# Changes to a minibinder against a Fido domain protein

The target was a Fido domain-containing protein from Lactobacillaceae. Its site was a mostly helical surface, with hydrophobic side chains flanked by charged ones and a strand and loop along one edge.

Target sequence: MIYLTREEYISINQLVLRKANSSVIGVQYPQGLDIVVEQPGQVLFGRVLYPNIWIKAAFIIQKITKKHIFQDGNKRTALLAGLTFLKVDGYRLSFTSDEGESLILSVPDSPDNEEIMLTLAEWLKKHCVNFKD

Starting binder, 75 residues: MDEFLKDKTLEERYEYYYKVAKEQAEKDPKLAAKAFRKAIKEAEKMKSPLEKIKAILGYMAFEDKESKEINENPN

Predicted structure:
Amino acid sequence: MIYLTREEYISINQLVLRKANSSVIGVQYPQGLDIVVEQPGQVLFGRVLYPNIWIKAAFIIQKITKKHIFQDGNKRTALLAGLTFLKVDGYRLSFTSDEGESLILSVPDSPDNEEIMLTLAEWLKKHCVNFKD
Amino acid sequence: MDEFLKDKTLEERYEYYYKVAKEQAEKDPKLAAKAFRKAIKEAEKMKSPLEKIKAILGYMAFEDKESKEINENPN
């Protein structure tokens, strides 16, 4: 499984902000970013902490949004980070721009908990097409 | 490697492939997809996260355009 690097998350945020003409670039919560980088692949007590790609992607989206990792652009960065993670691991997410926007808007108002993460993971699984290469 | 790119830097090859991908997206989608993948490989050789992500996001946007519903509302 291919994971995004710290620098790749930052690059996603930079590109989001350039497109939005925002000058508020930077990591607001560096330790939270380290958690997002490290935990999707973490094994604890012999168990994979986030056991499948959907839960891993949902974790990335939820935590960037809820923990305010960046100074600006957290919603769009979170979505694009989750999508980029799925893309580099051979998936293509297929949903309308309305569905993507609804997803972005719903996570900030939702609780920062496992139940919402699992719901998001199931949503991602339903809206993906598996492409090798 | 394309022959005329032999003497080019990694950055120059990246810029060429990215340009071809953007220019050919509507005219020759198969060539555009191949060019996006080549741009990503050059960015990996450059060890440039920004250029790598730029090419990946461009490739995803290209794929969404081939899905007719997403072409109508770019953000």

At the outset, binder helix 3 lay across the site, running from target E7 and E8, past L15 and L80, to K87 and R92. Each mutant was made from the current lead, initially this starting design, and every change was to the binder. All structures and effects on binding were computed, not measured.

## 1. L50V and I53L

For the L50V/I53L mutant, binding was expected to be far weaker than the starting design's. Binder L50 had rested against target S11 and L15, with a backbone hydrogen bond to S11, while binder I53 sat among target E8, S11, I12 and L15. The mutant could not be placed reliably. Both changes kept the side chains hydrophobic, which suggested that shape mattered, though neither was tested alone.

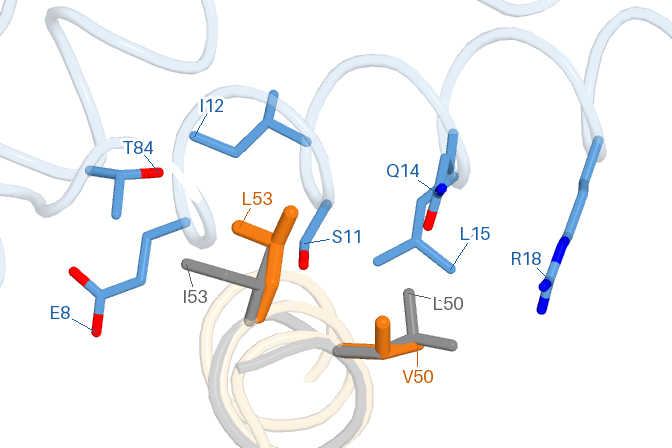
L50V and I53L laid onto the earlier pose near target E8, S11, I12 and L15, with old side chains gray, new ones orange and target residues blue. Only one of the repeated predictions is pictured each time, with dashes for its possible hydrogen bonds; the text follows the consensus of the predictions, so the two can differ.

## 2. L50V and N73S

Introducing L50V with N73S gave a steep decline in predicted binding. Binder N73, in the terminal loop, had made no lasting contact, and again no dependable pose emerged. Suspicion therefore fell on the valine, which is shorter than leucine and less suited to a helix, although N73S could not be excluded.

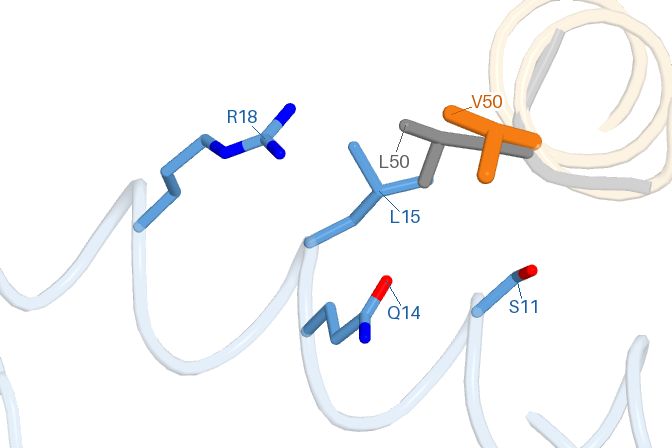
L50V beside target S11, Q14, L15 and R18.

## 3. I53K

The I53K mutant looked like a much worse binder than the current lead in the prediction. Isoleucine had fitted against target I12 and L15, and with lysine there was no convincing complex. Burying a charge there probably cost more than nearby target E8 could repay.

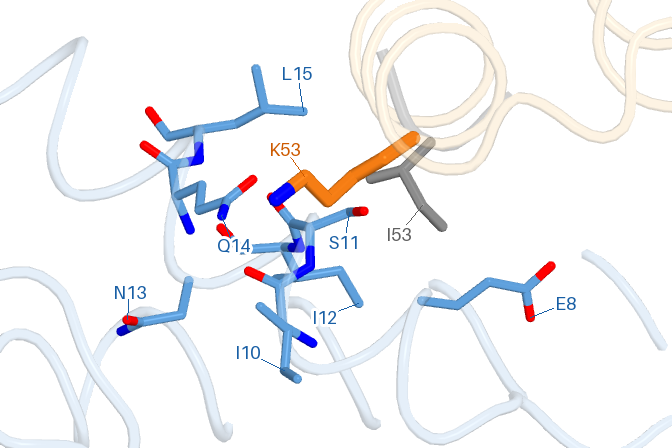
I53K laid onto the earlier pose among target E8, S11, I12 and L15.

## 4. L50R

The L50R change severely compromised predicted affinity. It replaced the leucine lying on target S11 and L15 with a long cationic side chain, and the binder's position became uncertain. Lost hydrophobic contact and repulsion from target R18 were both plausible causes.

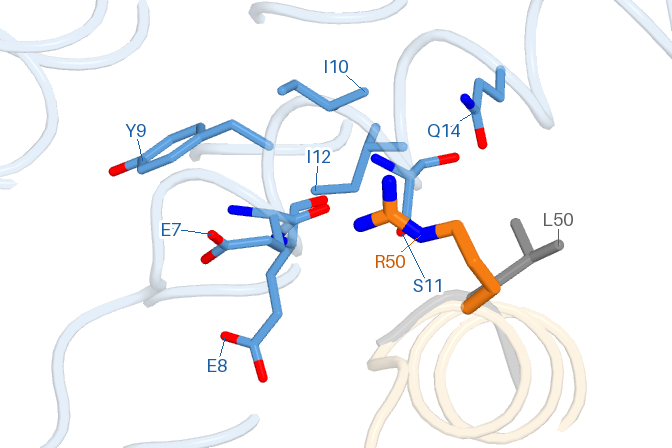
L50R laid onto the earlier pose near target E7, E8, S11 and Q14.

## 5. D64N

Set against the current lead, the D64N mutant was predicted to bind far more tightly. Binder D64, in the loop after helix 3, had no regular partner, whereas asparagine hydrogen-bonded to the backbone of target F95. An amide can donate a hydrogen bond where a carboxylate cannot, and is easier to strip of water, which may explain the gain. D64N was carried forward.

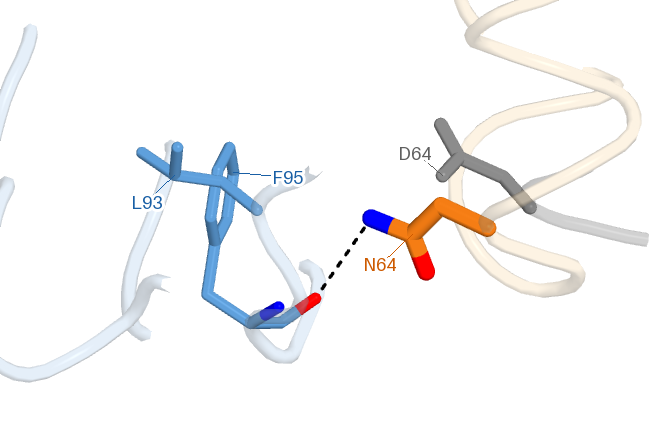
D64N beside target L93 and F95.

## 6. P49F and I56L

With P49F and I56L, binding was expected to be much weaker than the current lead's. In helix 3, binder P49 had leaned on target E7 and E8, and binder I56 on target T84. No trustworthy pose remained. The bulky ring may have crowded the target, or leucine may have fitted poorly; the pair left this unresolved.

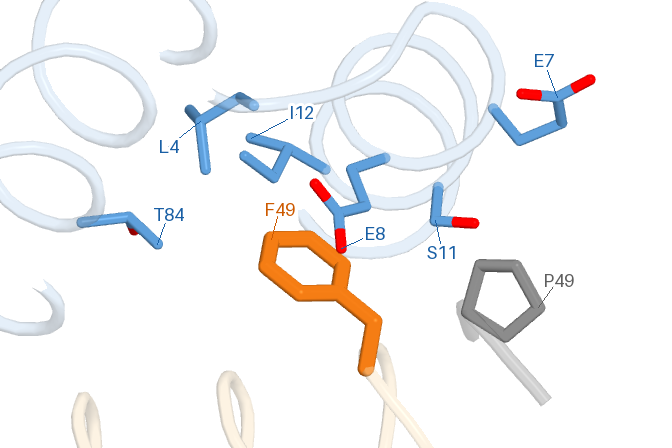
P49F near target L4, E7, E8 and S11.

## 7. L50W

Introducing L50W brought a large drop in modelled binding. Leucine had sat against target S11 and L15, but the tryptophan mutant found no well-defined placement. Hydrophobicity alone seemed insufficient here, and the fused rings may have been too broad.

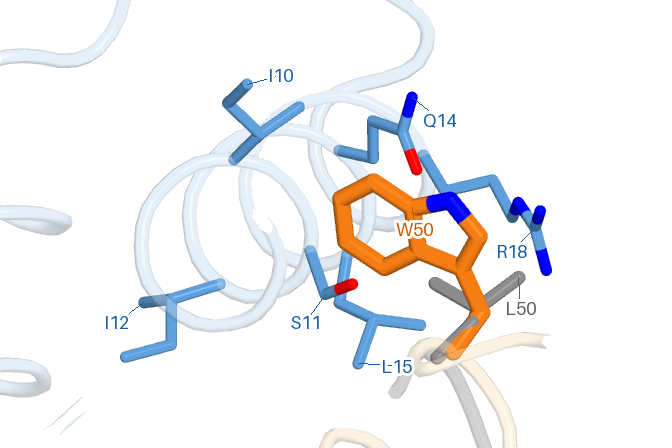
L50W laid onto the earlier pose near target S11, Q14, L15 and R18.

## 8. Y59D

As modelled, the Y59D mutant looked like a far poorer binder than the current lead. Binder Y59, on helix 3, had lain against target K87. Aspartate might in principle have formed a salt bridge, but no reliable complex was found. The ring's reach and its contact with the lysine's hydrocarbon stem probably mattered more than an opposite charge.

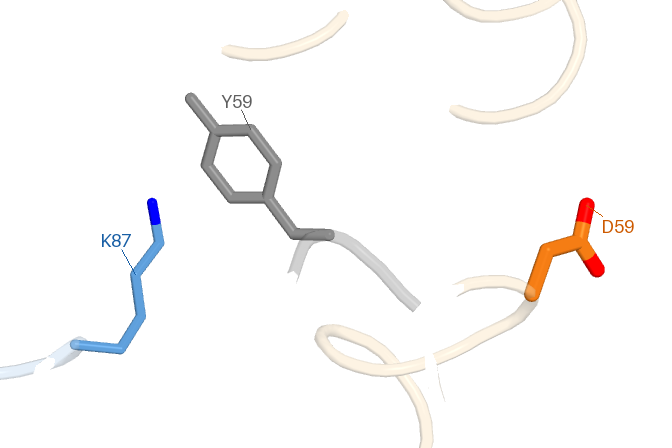
Y59D laid onto the earlier pose beside target K87.

## 9. L50Y and N71Y

Together, L50Y and N71Y boosted predicted affinity. Binder Y50 kept the backbone hydrogen bond to target S11 and lay against target Q14 and L15. On helix 4, where N71 had lacked a steady partner, Y71 reached target L80 and L83. Binder E66 also gained a backbone-to-backbone hydrogen bond with target S97, while binder S67 met target F95 and hydrogen-bonded to its backbone.

Helix 4 thus appeared to offer a second binding surface, though neither tyrosine could be credited alone. Both joined D64N in the current lead.

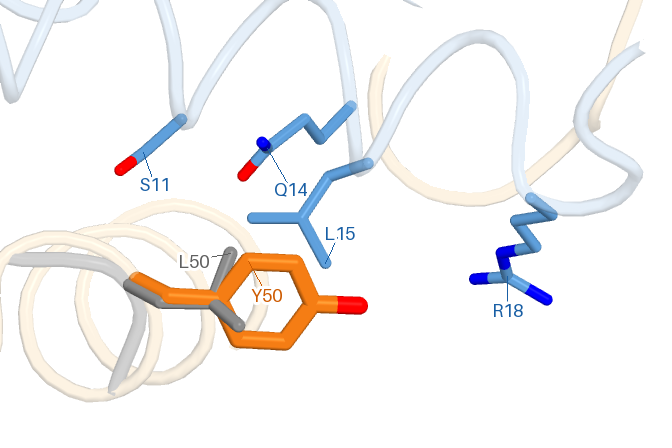
L50Y beside target S11, Q14, L15 and R18.

## 10. S67T and P74V

The S67T/P74V mutant and the current lead were predicted to bind about equally. Binder T67 gave up serine's contacts with target F95 and T96 and only grazed target L80, L83 and L93. In the tail, proline's faint touch on target V16 became valine packing against target K19 and A20. Binder E66 lost its hydrogen bonds to target S97, and binder I70 left target G100. Gains and losses may have cancelled, and neither change was kept.

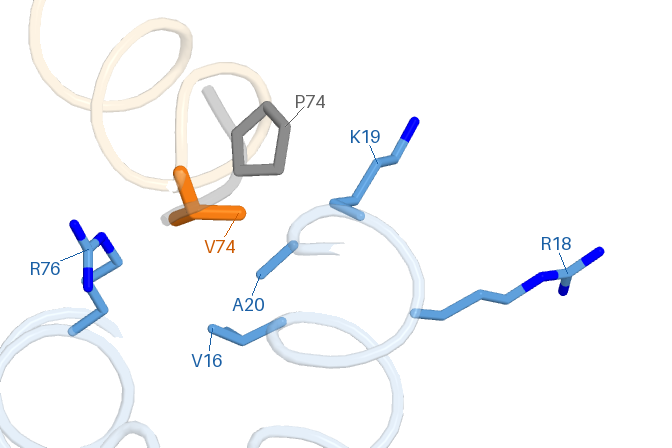
P74V near target V16, K19 and A20.

## 11. N75E

For N75E, expected binding was on par with the current lead's. The binder's last residue had touched and hydrogen-bonded to target R76, while glutamate merely brushed target K19. Contacts at a presumably mobile chain end seemed to count for little, and the lead stood.

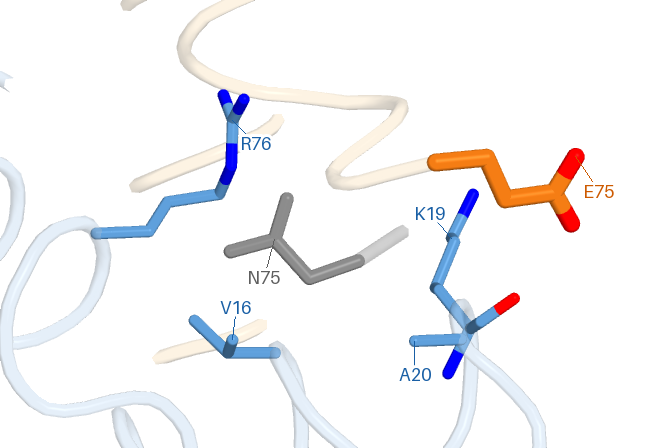
N75E near target K19 and R76.

## 12. Y50K and I70F

Introducing Y50K and I70F produced a decline in computed binding. Binder K50 retained the backbone bond to target S11, but lost the packing on target Q14 and L15 and brought a positive charge close to target R18. Binder K54 and L57 also lost hold of target L15, and L57 of target L80.

Binder I70 had touched target G100 and E101; phenylalanine spread over a wider patch, including target L79, L80, F95 and I104. The losses along helix 3 apparently outweighed this, and both changes were dropped.

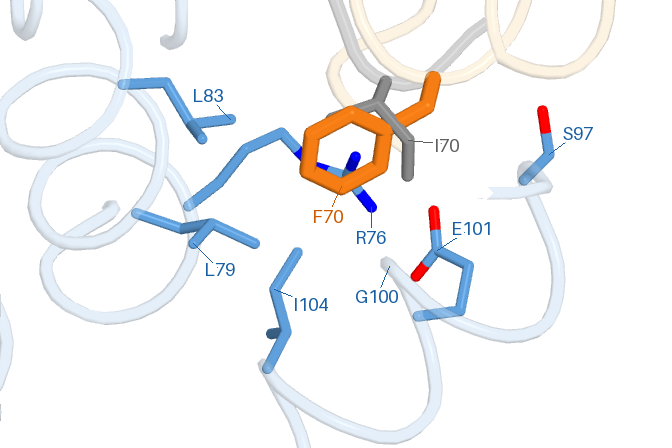
I70F among target L79, S97, G100 and I104.

## 13. N64V and E72A

The N64V/E72A mutant looked like a worse binder than the current lead in the model. Binder N64, by now hydrogen-bonded to target R92, gave way to a valine against target T96 and S97. Binder position 72 had no consistent contact either way. The pose shifted, adding a salt bridge from binder R37 to target D133 but breaking backbone hydrogen bonds from binder E63 and E66 to target R92 and S97, respectively. Losing the amide was the likelier cause, and the pair was not retained.

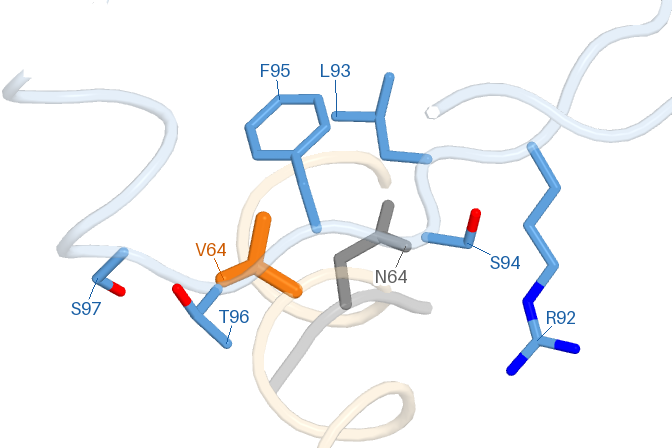
N64V beside target R92, F95, T96 and S97.

## 14. S67V

The S67V change raised predicted affinity. Serine's contacts with target F95 and T96 disappeared, and valine only skimmed target L80, L83 and L93, which hardly explained the gain. Elsewhere, binder I70 settled against target R76 and L79, and binder Y50 exchanged its contact with target Q14 for a hydrogen bond to target R18, although contacts with target E8 and R92 were also lost. A nonpolar side chain may have let helix 4 seat better. S67V was carried forward.

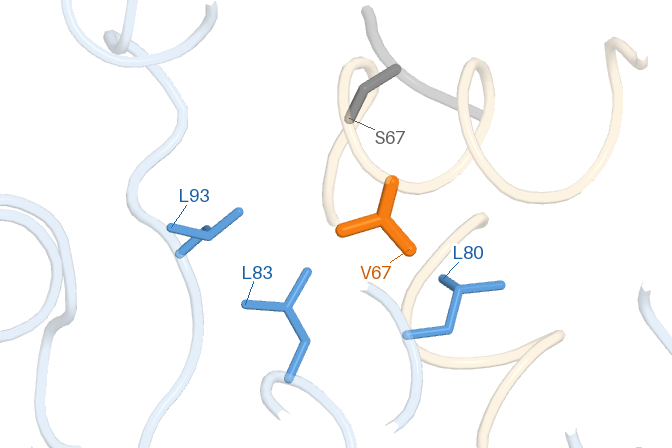
S67V near target L80, L83 and L93, with the old binder laid onto the new pose.

## 15. Y50K and Y71I

Compared with the current lead, the Y50K/Y71I mutant was predicted to bind more weakly. Binder K50 scarcely reached target S11 and L15 and lacked tyrosine's hydrogen bond to target R18. Binder Y71 had spanned target L15, K19 and L80, whereas isoleucine met only L80. Both changes reduced contact with target L15, a plausible shared cause, and neither was kept.

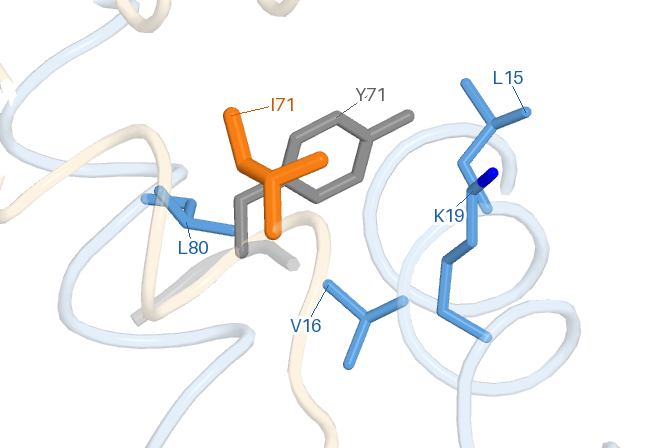
Y71I near target L15, V16, K19 and L80.

## 16. M60L

For M60L, binding was expected to roughly match the current lead's. Leucine preserved this helix 3 position's contacts with target L83 and K87 but lost target T84, which binder I56 picked up. Either hydrophobic side chain seemed adequate, and methionine stayed.

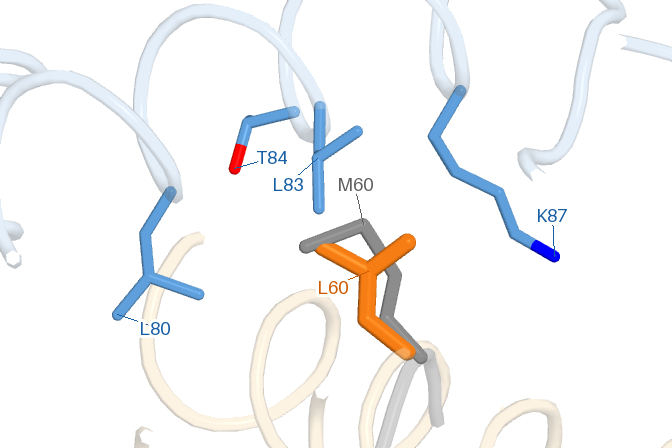
M60L beside target L83, T84 and K87.

## 17. L57K and E63Q

Introducing L57K with E63Q led to a sharp fall in predicted binding. Binder L57 had covered target L15 and L80, and binder E63 had formed a salt bridge with target K87. The mutant yielded no credible pose. Either a charge on the hydrophobic patch or removal of the ion pair could have been responsible.

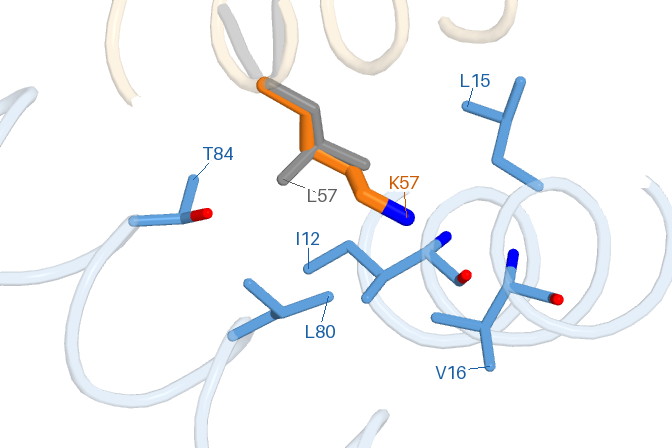
L57K laid onto the earlier pose near target I12, L15, V16 and L80.

## 18. E51L and E66K

The E51L/E66K mutant looked neither better nor worse than the current lead in the prediction. Binder position 51 made no persistent contact with either side chain. Binder E66 had only just reached target E101, while lysine formed a salt bridge with it and rested on target F95. Competition from water may have offset the new ion pair, and the changes were not kept.

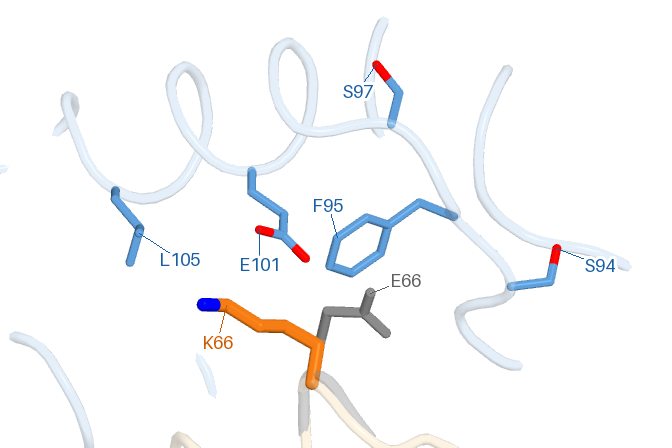
E66K near target F95, S97 and E101.

## The final design

The best design was mutant 14, carrying L50Y, D64N, S67V and N71Y. It was predicted to bind far better than the start, with a confidently modelled interface.

Final sequence: MDEFLKDKTLEERYEYYYKVAKEQAEKDPKLAAKAFRKAIKEAEKMKSPYEKIKAILGYMAFENKEVKEIYENPN

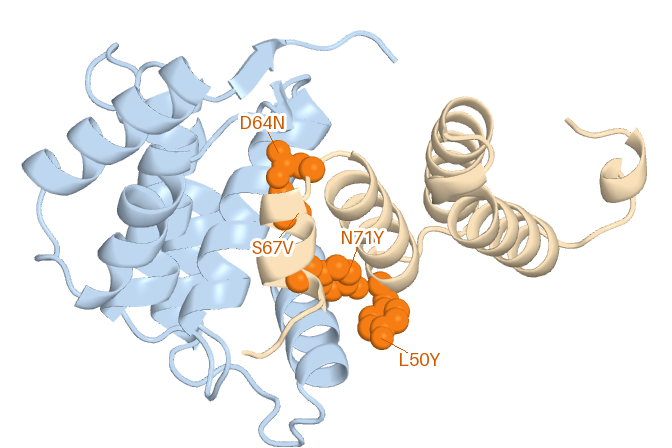
The final complex, with the target pale blue, the binder pale orange and side chains that differ from the start shown as orange spheres.

## What this target wants from a binder

The predictions favored hydrophobic cover for target I12, L15, L80 and L83, supplied by binder I53, L57 and methionine or leucine at 60. Around that core, binder P49 and K52 met target E8, while binder Y59 and E63 held target K87 by ring contact and salt bridge. Binder position 50 accommodated leucine or tyrosine, the latter able to hydrogen-bond to target R18.

Beyond helix 3, they favored asparagine at binder position 64, hydrogen-bonding along the target's strand and loop, and a nonpolar face on helix 4 made of V67, I70 and Y71. The changes tried at binder positions 51, 66, 74 and 75 made little net difference, though most came in pairs.

The clearest things to avoid in the binder, on these predictions, were lysine at 53, arginine or tryptophan at 50, and aspartate at 59 or 64. Paired changes also argued, less directly, against valine or lysine at 50, P49F with I56L, L57K with E63Q, and giving up N64 or Y71.